The starting design is a 64-residue minibinder that lies along a strand of its target, a TonB C-terminal domain-containing protein from Rhodanobacter. All structures and changes in binding described here are computed predictions, not experimental observations.

Target sequence: MKRLLVATLGVIGCLSVHAGDRPILSCDKAPLLSNFEKQLPDHVLGTEADTPPHITSQFPRFYGGEPFNRAHTTLVCFVLALDASGKAEAAEISYPAGVRLTTKERAALMSTTWSPALSHGHPVPSLTSISLSSSTR

Starting design: MTREEAEKIARERLKEEGLPPLDDDDPDTPSIYIQVMSINSGQEFLYLYYEYKGKSYYLKIRLQ

Folding the sequences together gives this model.
């Protein structure tokens, strides 16, 4: 697989690119990498709905550098399955691969509330992703 | 958003709080920890944790 890396500064066509060393900075395809797409075929991708879902609650605060320390990363992608009422019904970490939510982290994500995705004016179940990245100085 | 953009927002907020610029040679310089949360539908938030003179602070900044 070739990477055009992408880095530099800011443009794919900006071509002092050497080996592609940039971390993944975006979770836009995370729902497609999750188990949920096959397990929940009635759930639309939230970005493809006529009105995408929007979080209405506070996003949970993760303490102690978790899950970043456990995953050895500065980026974590969460995927949530939302029902037609905007309640979270399932959650997982889709990036990095093989990293699992703890019971506490899962409970926190499952407590979030959302305005639901709409298709033709009707609430529908959906898949959405949440990118959480960190930086320390 | 990029890491550099998030750090710029965090530095501007430290300045608004009346804190000195970050200076690794100053033992009292603030330290910062930034989380950026993005939802693929377009909402985006910055969470800034900072410590200054032994006290810890937490801020949520809605970006979109």
């Amino acid at each position: 697989m070739k990477r055009l890396l992408v880095a530099t500064l800011g443009v794919i066509g900006c071509l002092s690119v050497h080996a592609g060393d940039r971390p993944i900075l975006s979770c836009d395809k995370a729902p497609l990498l999750s188990n949920f797409e096959k397990q929940l075929p009635d759930h639309v991708l939230g970005t493809e709905a006529d009105t995408p879902p929007h979080i209405t609650s506070q996003f949970p605060r993760f303490y102690g550098g978790e899950p970043f320390n456990r995953a050895h990363t500065t980026l974590v992608c969460f995927v949530l399955a939302l029902d037609a009422s905007g309640k979270a019904e399932a959650a997982e970490i889709s990036y990095p691969a093989g990293v699992r939510l703890t019971t506490k982290e899962r409970a926190a994500l499952m407590s979030t509330t959302w305005s639901p995705a709409l298709s033709h004016g009707h609430p529908v179940p959906s898949l959405t992703s949440i990118s959480l990245s960190s930086s320390t100085r | 958003m990029t890491r550099e953009e998030a750090e710029k927002i965090a530095r501007e907020r430290l300045k608004e709080e009346g804190l000195p610029p970050l200076d690794d040679d100053d033992p009292d310089t603030p330290s910062i920890y930034i989380q950026v949360m993005s939802i693929n539908s377009g909402q985006e938030f910055l969470y800034l944790y900072y410590e200054y003179k032994g006290k810890s602070y937490y801020l949520k900044i809605r970006l979109q």

The binder's first strand pairs with the target's, forming backbone hydrogen bonds from I32, I34, V36 and S38 to target R137, S135, S133 and S131. Binder M37 and I39 rest against hydrophobic side chains, while N40, in the following loop, meets target T47, T128 and S129. At the other end, binder R3 touches target S135, and binder D24 forms a salt bridge with target R137. Each trial makes swaps in the template, the best design so far.

## Trial 1: D24G+I34A

What happens when a binder loop residue and a first-strand residue both shrink?

Result: D24G+I34A is predicted to impair binding. The variant cannot be placed reliably on the target, so its contacts are unknown. Glycine cannot keep the salt bridge to target R137, and alanine may support the strand less well, but either swap could be responsible.

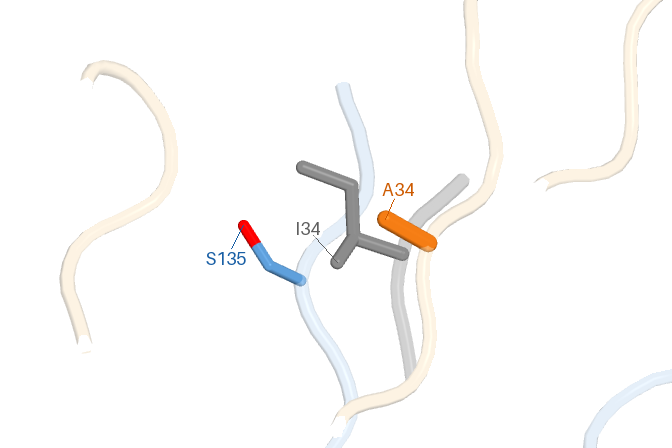
I34A beside target S135, with the old side chain gray, the new one orange and the target's residues blue. In every panel, a dashed line is a polar contact in that particular model; the text follows the consensus of the predictions, so the two can differ.

## Trial 2: R3F

How does an aromatic ring fare in place of arginine in the binder's first helix?

Result: R3F is predicted to improve binding greatly, and this design becomes the template. Where arginine touched only target S135, phenylalanine lies against R22, I24 and S133 through S135, and its backbone bonds to that of R22. Binder M1 also gains a backbone hydrogen bond with target I24. The ring probably helps fasten the target's N-terminal loop beside the paired strands.

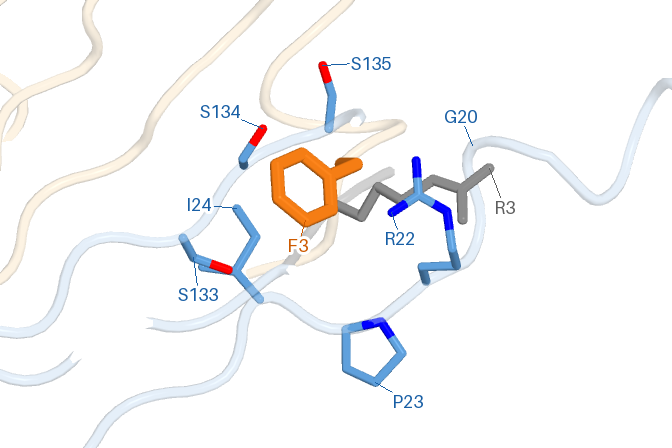
R3F with target R22, I24 and S133 through S135.

## Trial 3: M37V+Y58E

What follows from a shorter side chain on the first strand and an acid on the third?

Result: With M37V+Y58E, predicted binding is reduced. Valine keeps methionine's contact with target F59 but no longer reaches I130 or L132. Glutamate replaces tyrosine's packing against target R61 with a salt bridge. The lost hydrophobic contact may outweigh the new charge pair.

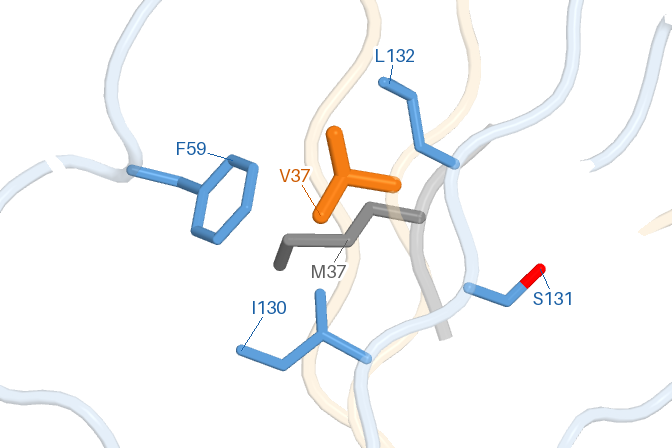
M37V with target F59, I130 and L132.

## Trial 4: F3Q+Y33F

What if the helix takes a glutamine while a first-strand tyrosine loses its hydroxyl?

Result: The modelled interface deteriorates with F3Q+Y33F. Glutamine retains the backbone bond to target R22 and hydrogen-bonds to S135, but gives up the ring's packing against I24 and the target strand. Binder F33 adds a contact with target S135. Poorer packing at position 3 is a plausible cause, though both swaps may contribute.

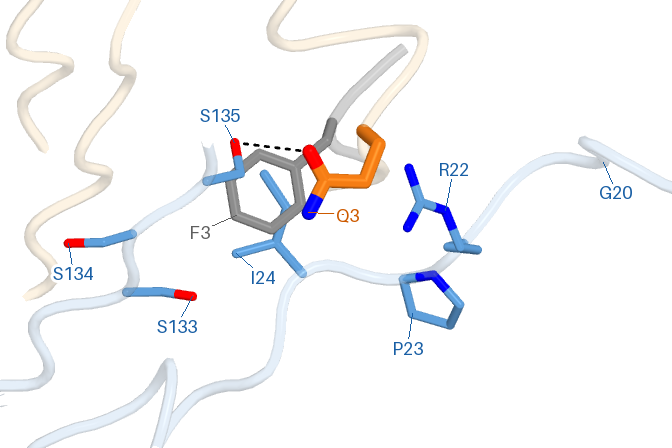
F3Q with target R22, I24 and S133 through S135.

## Trial 5: N40D+K60D

What do two aspartates do, one in a loop and one on the third strand?

Result: Predicted binding is improved by N40D+K60D, and both swaps enter the template. D40 keeps asparagine's contacts, adding packing against target T128 and another hydrogen bond to S129. Binder K60 had no stable partner, whereas D60 hydrogen-bonds to target Q58 and forms a salt bridge with R61. Both carboxylates find suitable polar partners, and this trial cannot divide the credit.

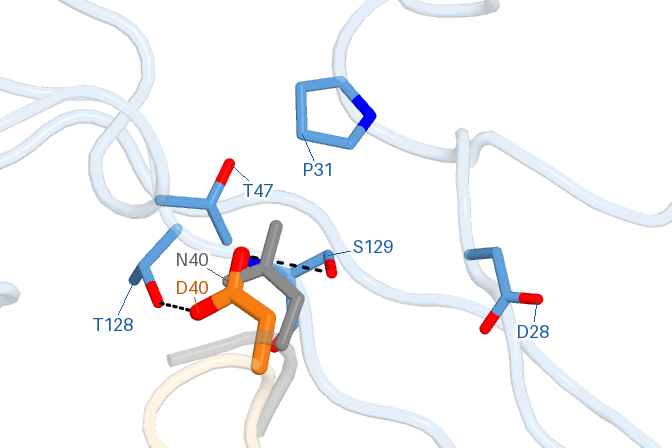
N40D with target T47, T128 and S129.

## Trial 6: Y33F

Does the hydroxyl on this first-strand ring matter by itself?

Result: Y33F is predicted to impair binding. Either ring touches target S134, so the local contacts do not explain the change. Farther away, binder M1 and F3 lose their backbone bonds to target I24 and R22, which suggests an indirect effect.

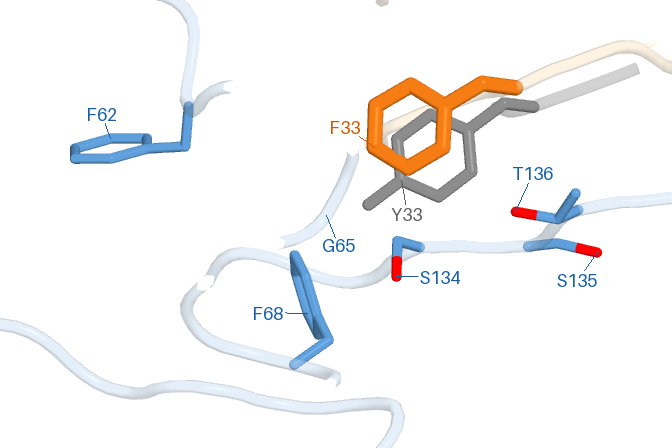
Y33F with target F68, S134 and T136.

## Trial 7: I32V+Y49R

What comes of trimming a first-strand isoleucine and placing arginine on the second strand?

Result: I32V+Y49R reduces predicted binding. Valine preserves the backbone bond and packing with target R137. Binder Y49 had no lasting contact, while R49 touches target Y63 and hydrogen-bonds to its backbone. These contacts do not account for the decline, and show that an added interaction need not mean a better design.

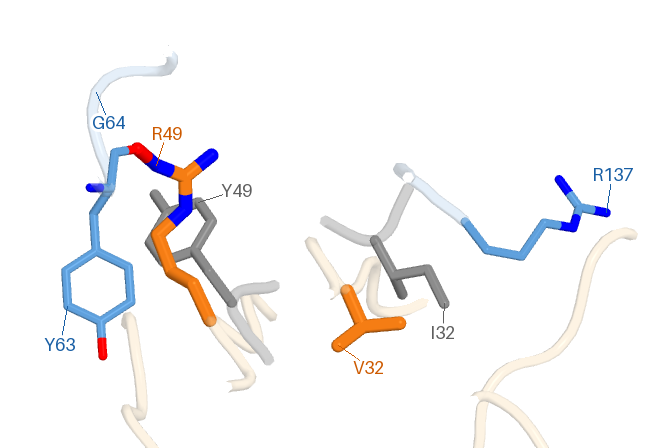
I32V+Y49R with target Y63, G64 and R137.

## Trial 8: I32V

What does the same trim do alone?

Result: The modelled interface deteriorates with I32V. The contacts with target R137 persist and offer no explanation. Isoleucine's extra carbon may support the binder's own packing, and its removal could have contributed to the previous outcome.

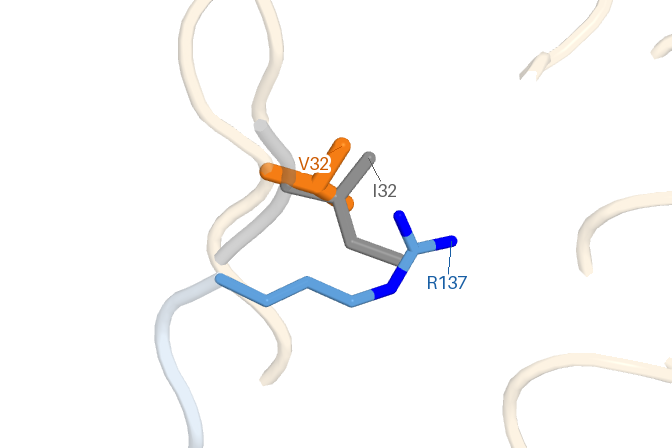
I32V beside target R137.

## Trial 9: F3R+D40N

What happens when these helix and loop positions return to their starting residues?

Result: F3R+D40N is predicted to impair binding severely. Arginine touches only target S135, and the binder's backbone bonds to target R22 and I24 disappear. Asparagine keeps several hydrogen bonds but loses packing against target T128 and S129, along with the backbone pairing to S129. Both ends of the interface appear to loosen, even with binder D60 still present.

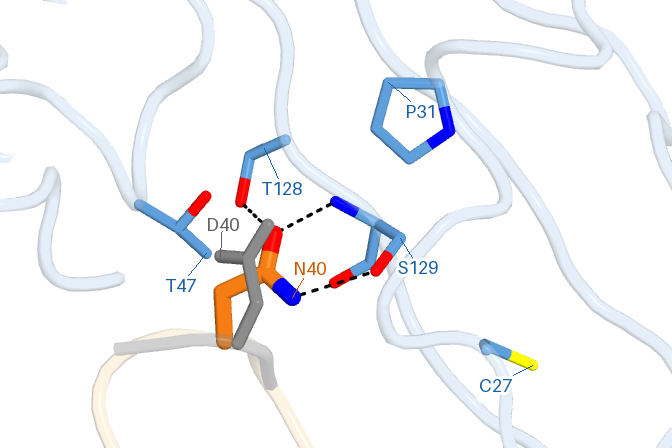
D40N with target T47, T128 and S129.

## Trial 10: Q35S

How does a smaller polar residue fare midway along the first strand?

Result: Predicted binding is essentially unchanged by Q35S, and the template keeps glutamine. That side chain touches target L132 and hydrogen-bonds to the backbone of F62, whereas serine touches target S134. Glutamine's contacts therefore seem replaceable.

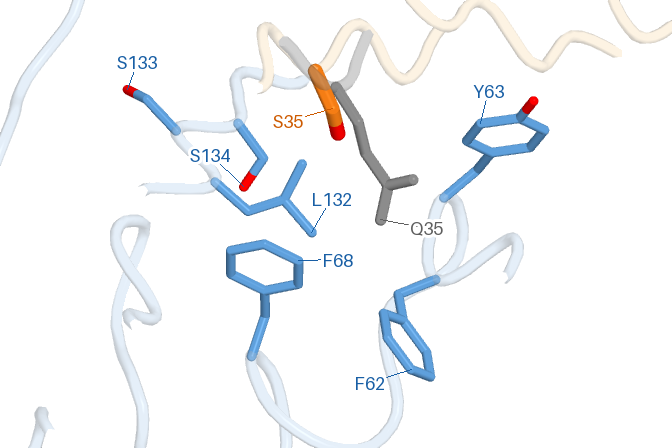
Q35S with target F62, L132 and S134.

## Trial 11: D40L

What if the loop aspartate becomes a hydrophobic residue of similar shape?

Result: The modelled interface deteriorates sharply with D40L. Leucine touches target D28, G46 and T47, but all of aspartate's hydrogen bonds to T128 and S129 are gone. A hydrocarbon side chain cannot accept bonds from their hydroxyls, so this single swap points to the polar network as an important anchor.

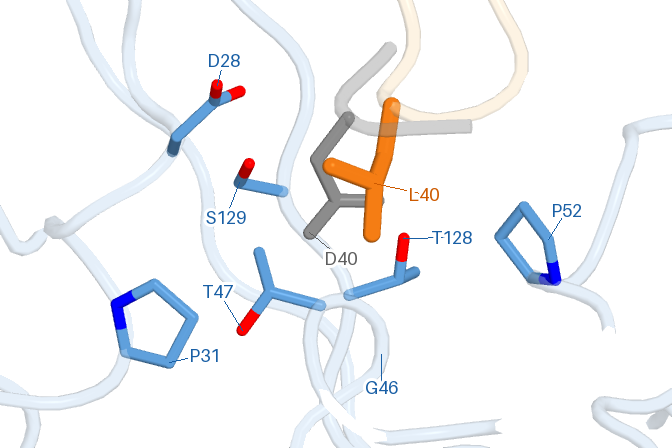
D40L with target D28, G46, T47, T128 and S129.

## Trial 12: I32V+I39N

What is the effect of valine at one end of the first strand and an amide at the other?

Result: Predicted binding is greatly reduced by I32V+I39N. Position 32 keeps its contacts. Binder I39 nestles against target I55, W114 and I130, while asparagine retains only W114 and picks up F59. Binder M1 also loses hold of target I24. A polar amide probably suits the hydrophobic patch poorly, although I32V carries its own penalty.

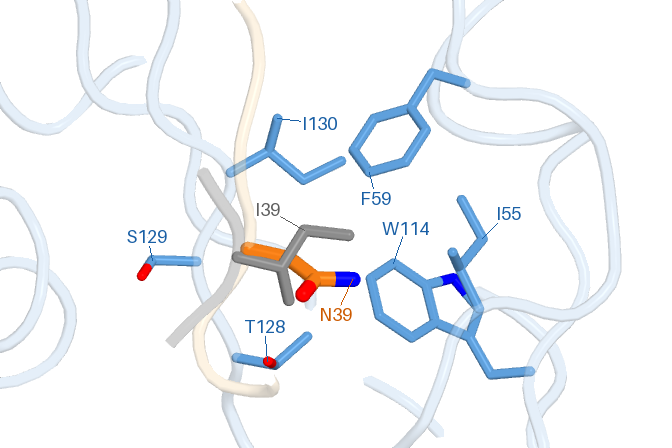
I39N with target I55, F59, W114 and I130.

## Trial 13: R11T

Does removing a positive charge from the first helix make a difference?

Result: R11T leaves predicted binding about the same and is not carried forward. Arginine sits near the like charge of target R137, while threonine makes no persistent contact. Any relief from repulsion may be small, or offset by the loss of contacts from binder Y33 and Y47.

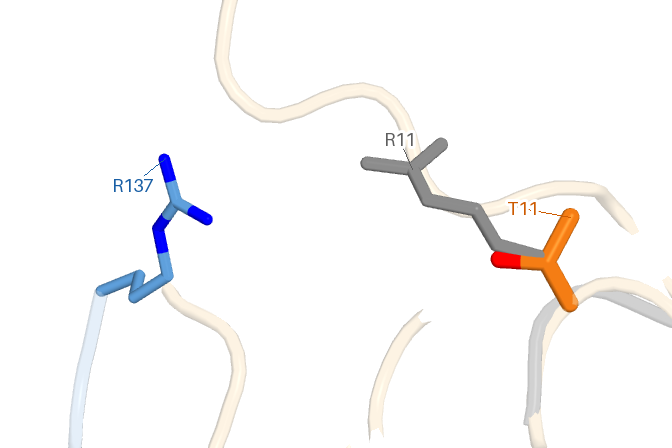
R11T near target R137.

## Trial 14: Y33F+I39F

How do two phenylalanines on the first strand fare?

Result: Y33F+I39F is predicted to impair binding. F33 adds contacts with target F68 and T136, and F39 adds target F59 to isoleucine's partners. However, binder M37 loses target I130, and binder D40 loses its backbone pairing with target S129. The bulkier residue at 39 may displace its neighbours, but Y33F is already unfavorable alone.

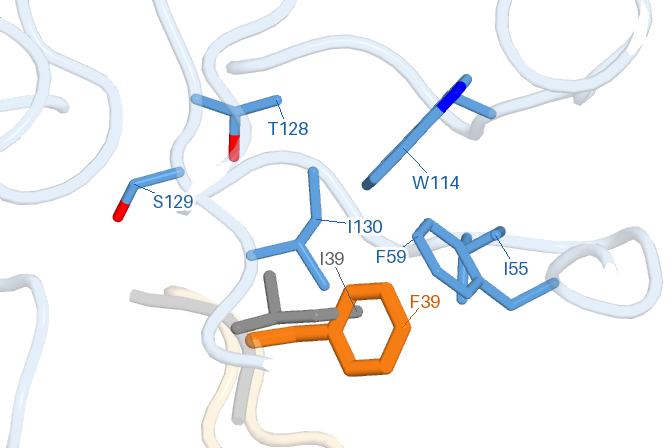
I39F with target I55, F59, W114 and I130.

## Trial 15: Q43T+D60Q

What if a second-strand side chain shortens and a third-strand acid becomes neutral?

Result: With Q43T+D60Q, predicted binding is roughly unchanged, and the template stays. Threonine gives up glutamine's contact with target H54 and its bond to the I55 backbone. Binder Q60 only grazes target Q58 and has no salt bridge to R61. These interactions seem dispensable, hinting that D40 matters more than D60 in trial 5.

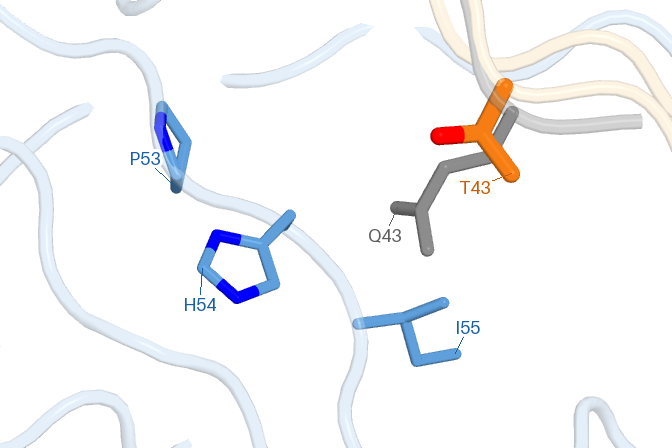
Q43T with target P53, H54 and I55.

## Trial 16: E4N+I39N

What do asparagines do in the first helix and at the end of the first strand?

Result: The modelled interface deteriorates with E4N+I39N. Binder N4 removes a like-charge pairing with target D21, but loses glutamate's bond to the target R22 backbone. Binder N39 touches only target W114, leaving I55 and I130. As in trial 12, lost hydrophobic packing is a likely cause, though I39N is never tested alone.

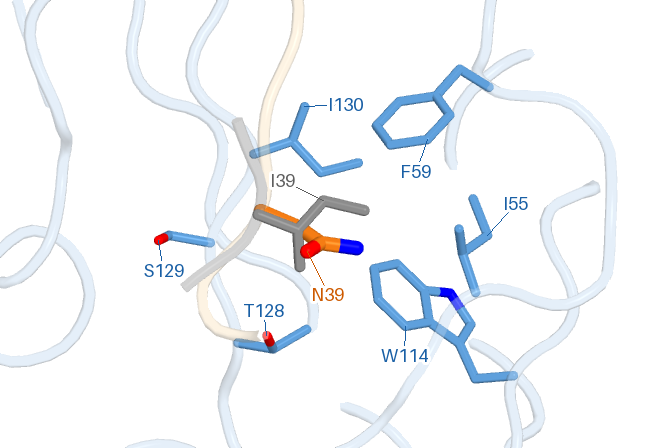
I39N with target I55, W114 and I130.

## What the target wants from a binder

The best design is the template from trial 5, carrying R3F+N40D+K60D. Its predicted binding is greatly improved over the start, and its interface is modelled with confidence.

Final design: MTFEEAEKIARERLKEEGLPPLDDDDPDTPSIYIQVMSIDSGQEFLYLYYEYKGKSYYLDIRLQ

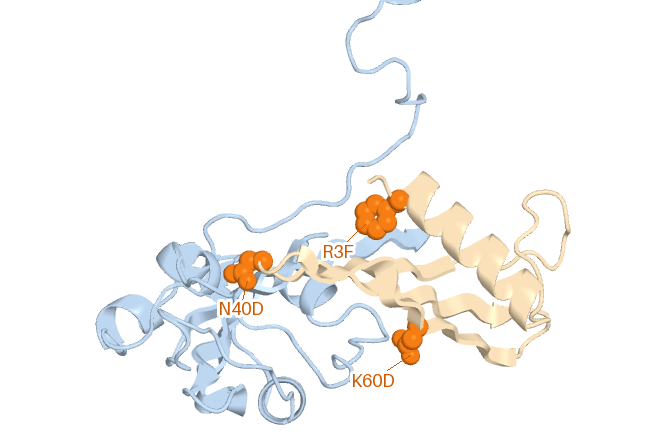
The final complex, with the target pale blue, the binder pale orange and the side chains changed by R3F+N40D+K60D as orange spheres.

The predictions favor a binder strand paired with target S131 through R137 and secured at both ends. At one end, phenylalanine at binder position 3 bridges the target's strand and its R22 to I24 loop, the clearest gain from a single swap. At the other, position 40 is best served by a hydrogen-bond acceptor, aspartate among those tried, facing target T128 and S129.

Between them, the favored side chains are hydrophobic: a long methionine at binder position 37 for target F59, I130 and L132, and isoleucine at 39 for target I55, W114 and I130. The evidence for both comes from paired swaps. Binder I32 and Y33 are also preferred over their close relatives, while positions 11, 35, 43 and 60 tolerate the replacements tried.

The predictions argue against losing the ring at binder position 3, putting leucine at 40, making 39 polar, or shrinking 24 and 34 together. They also caution against choosing a swap simply because it adds contacts, especially where the strand pairing or its anchors give way.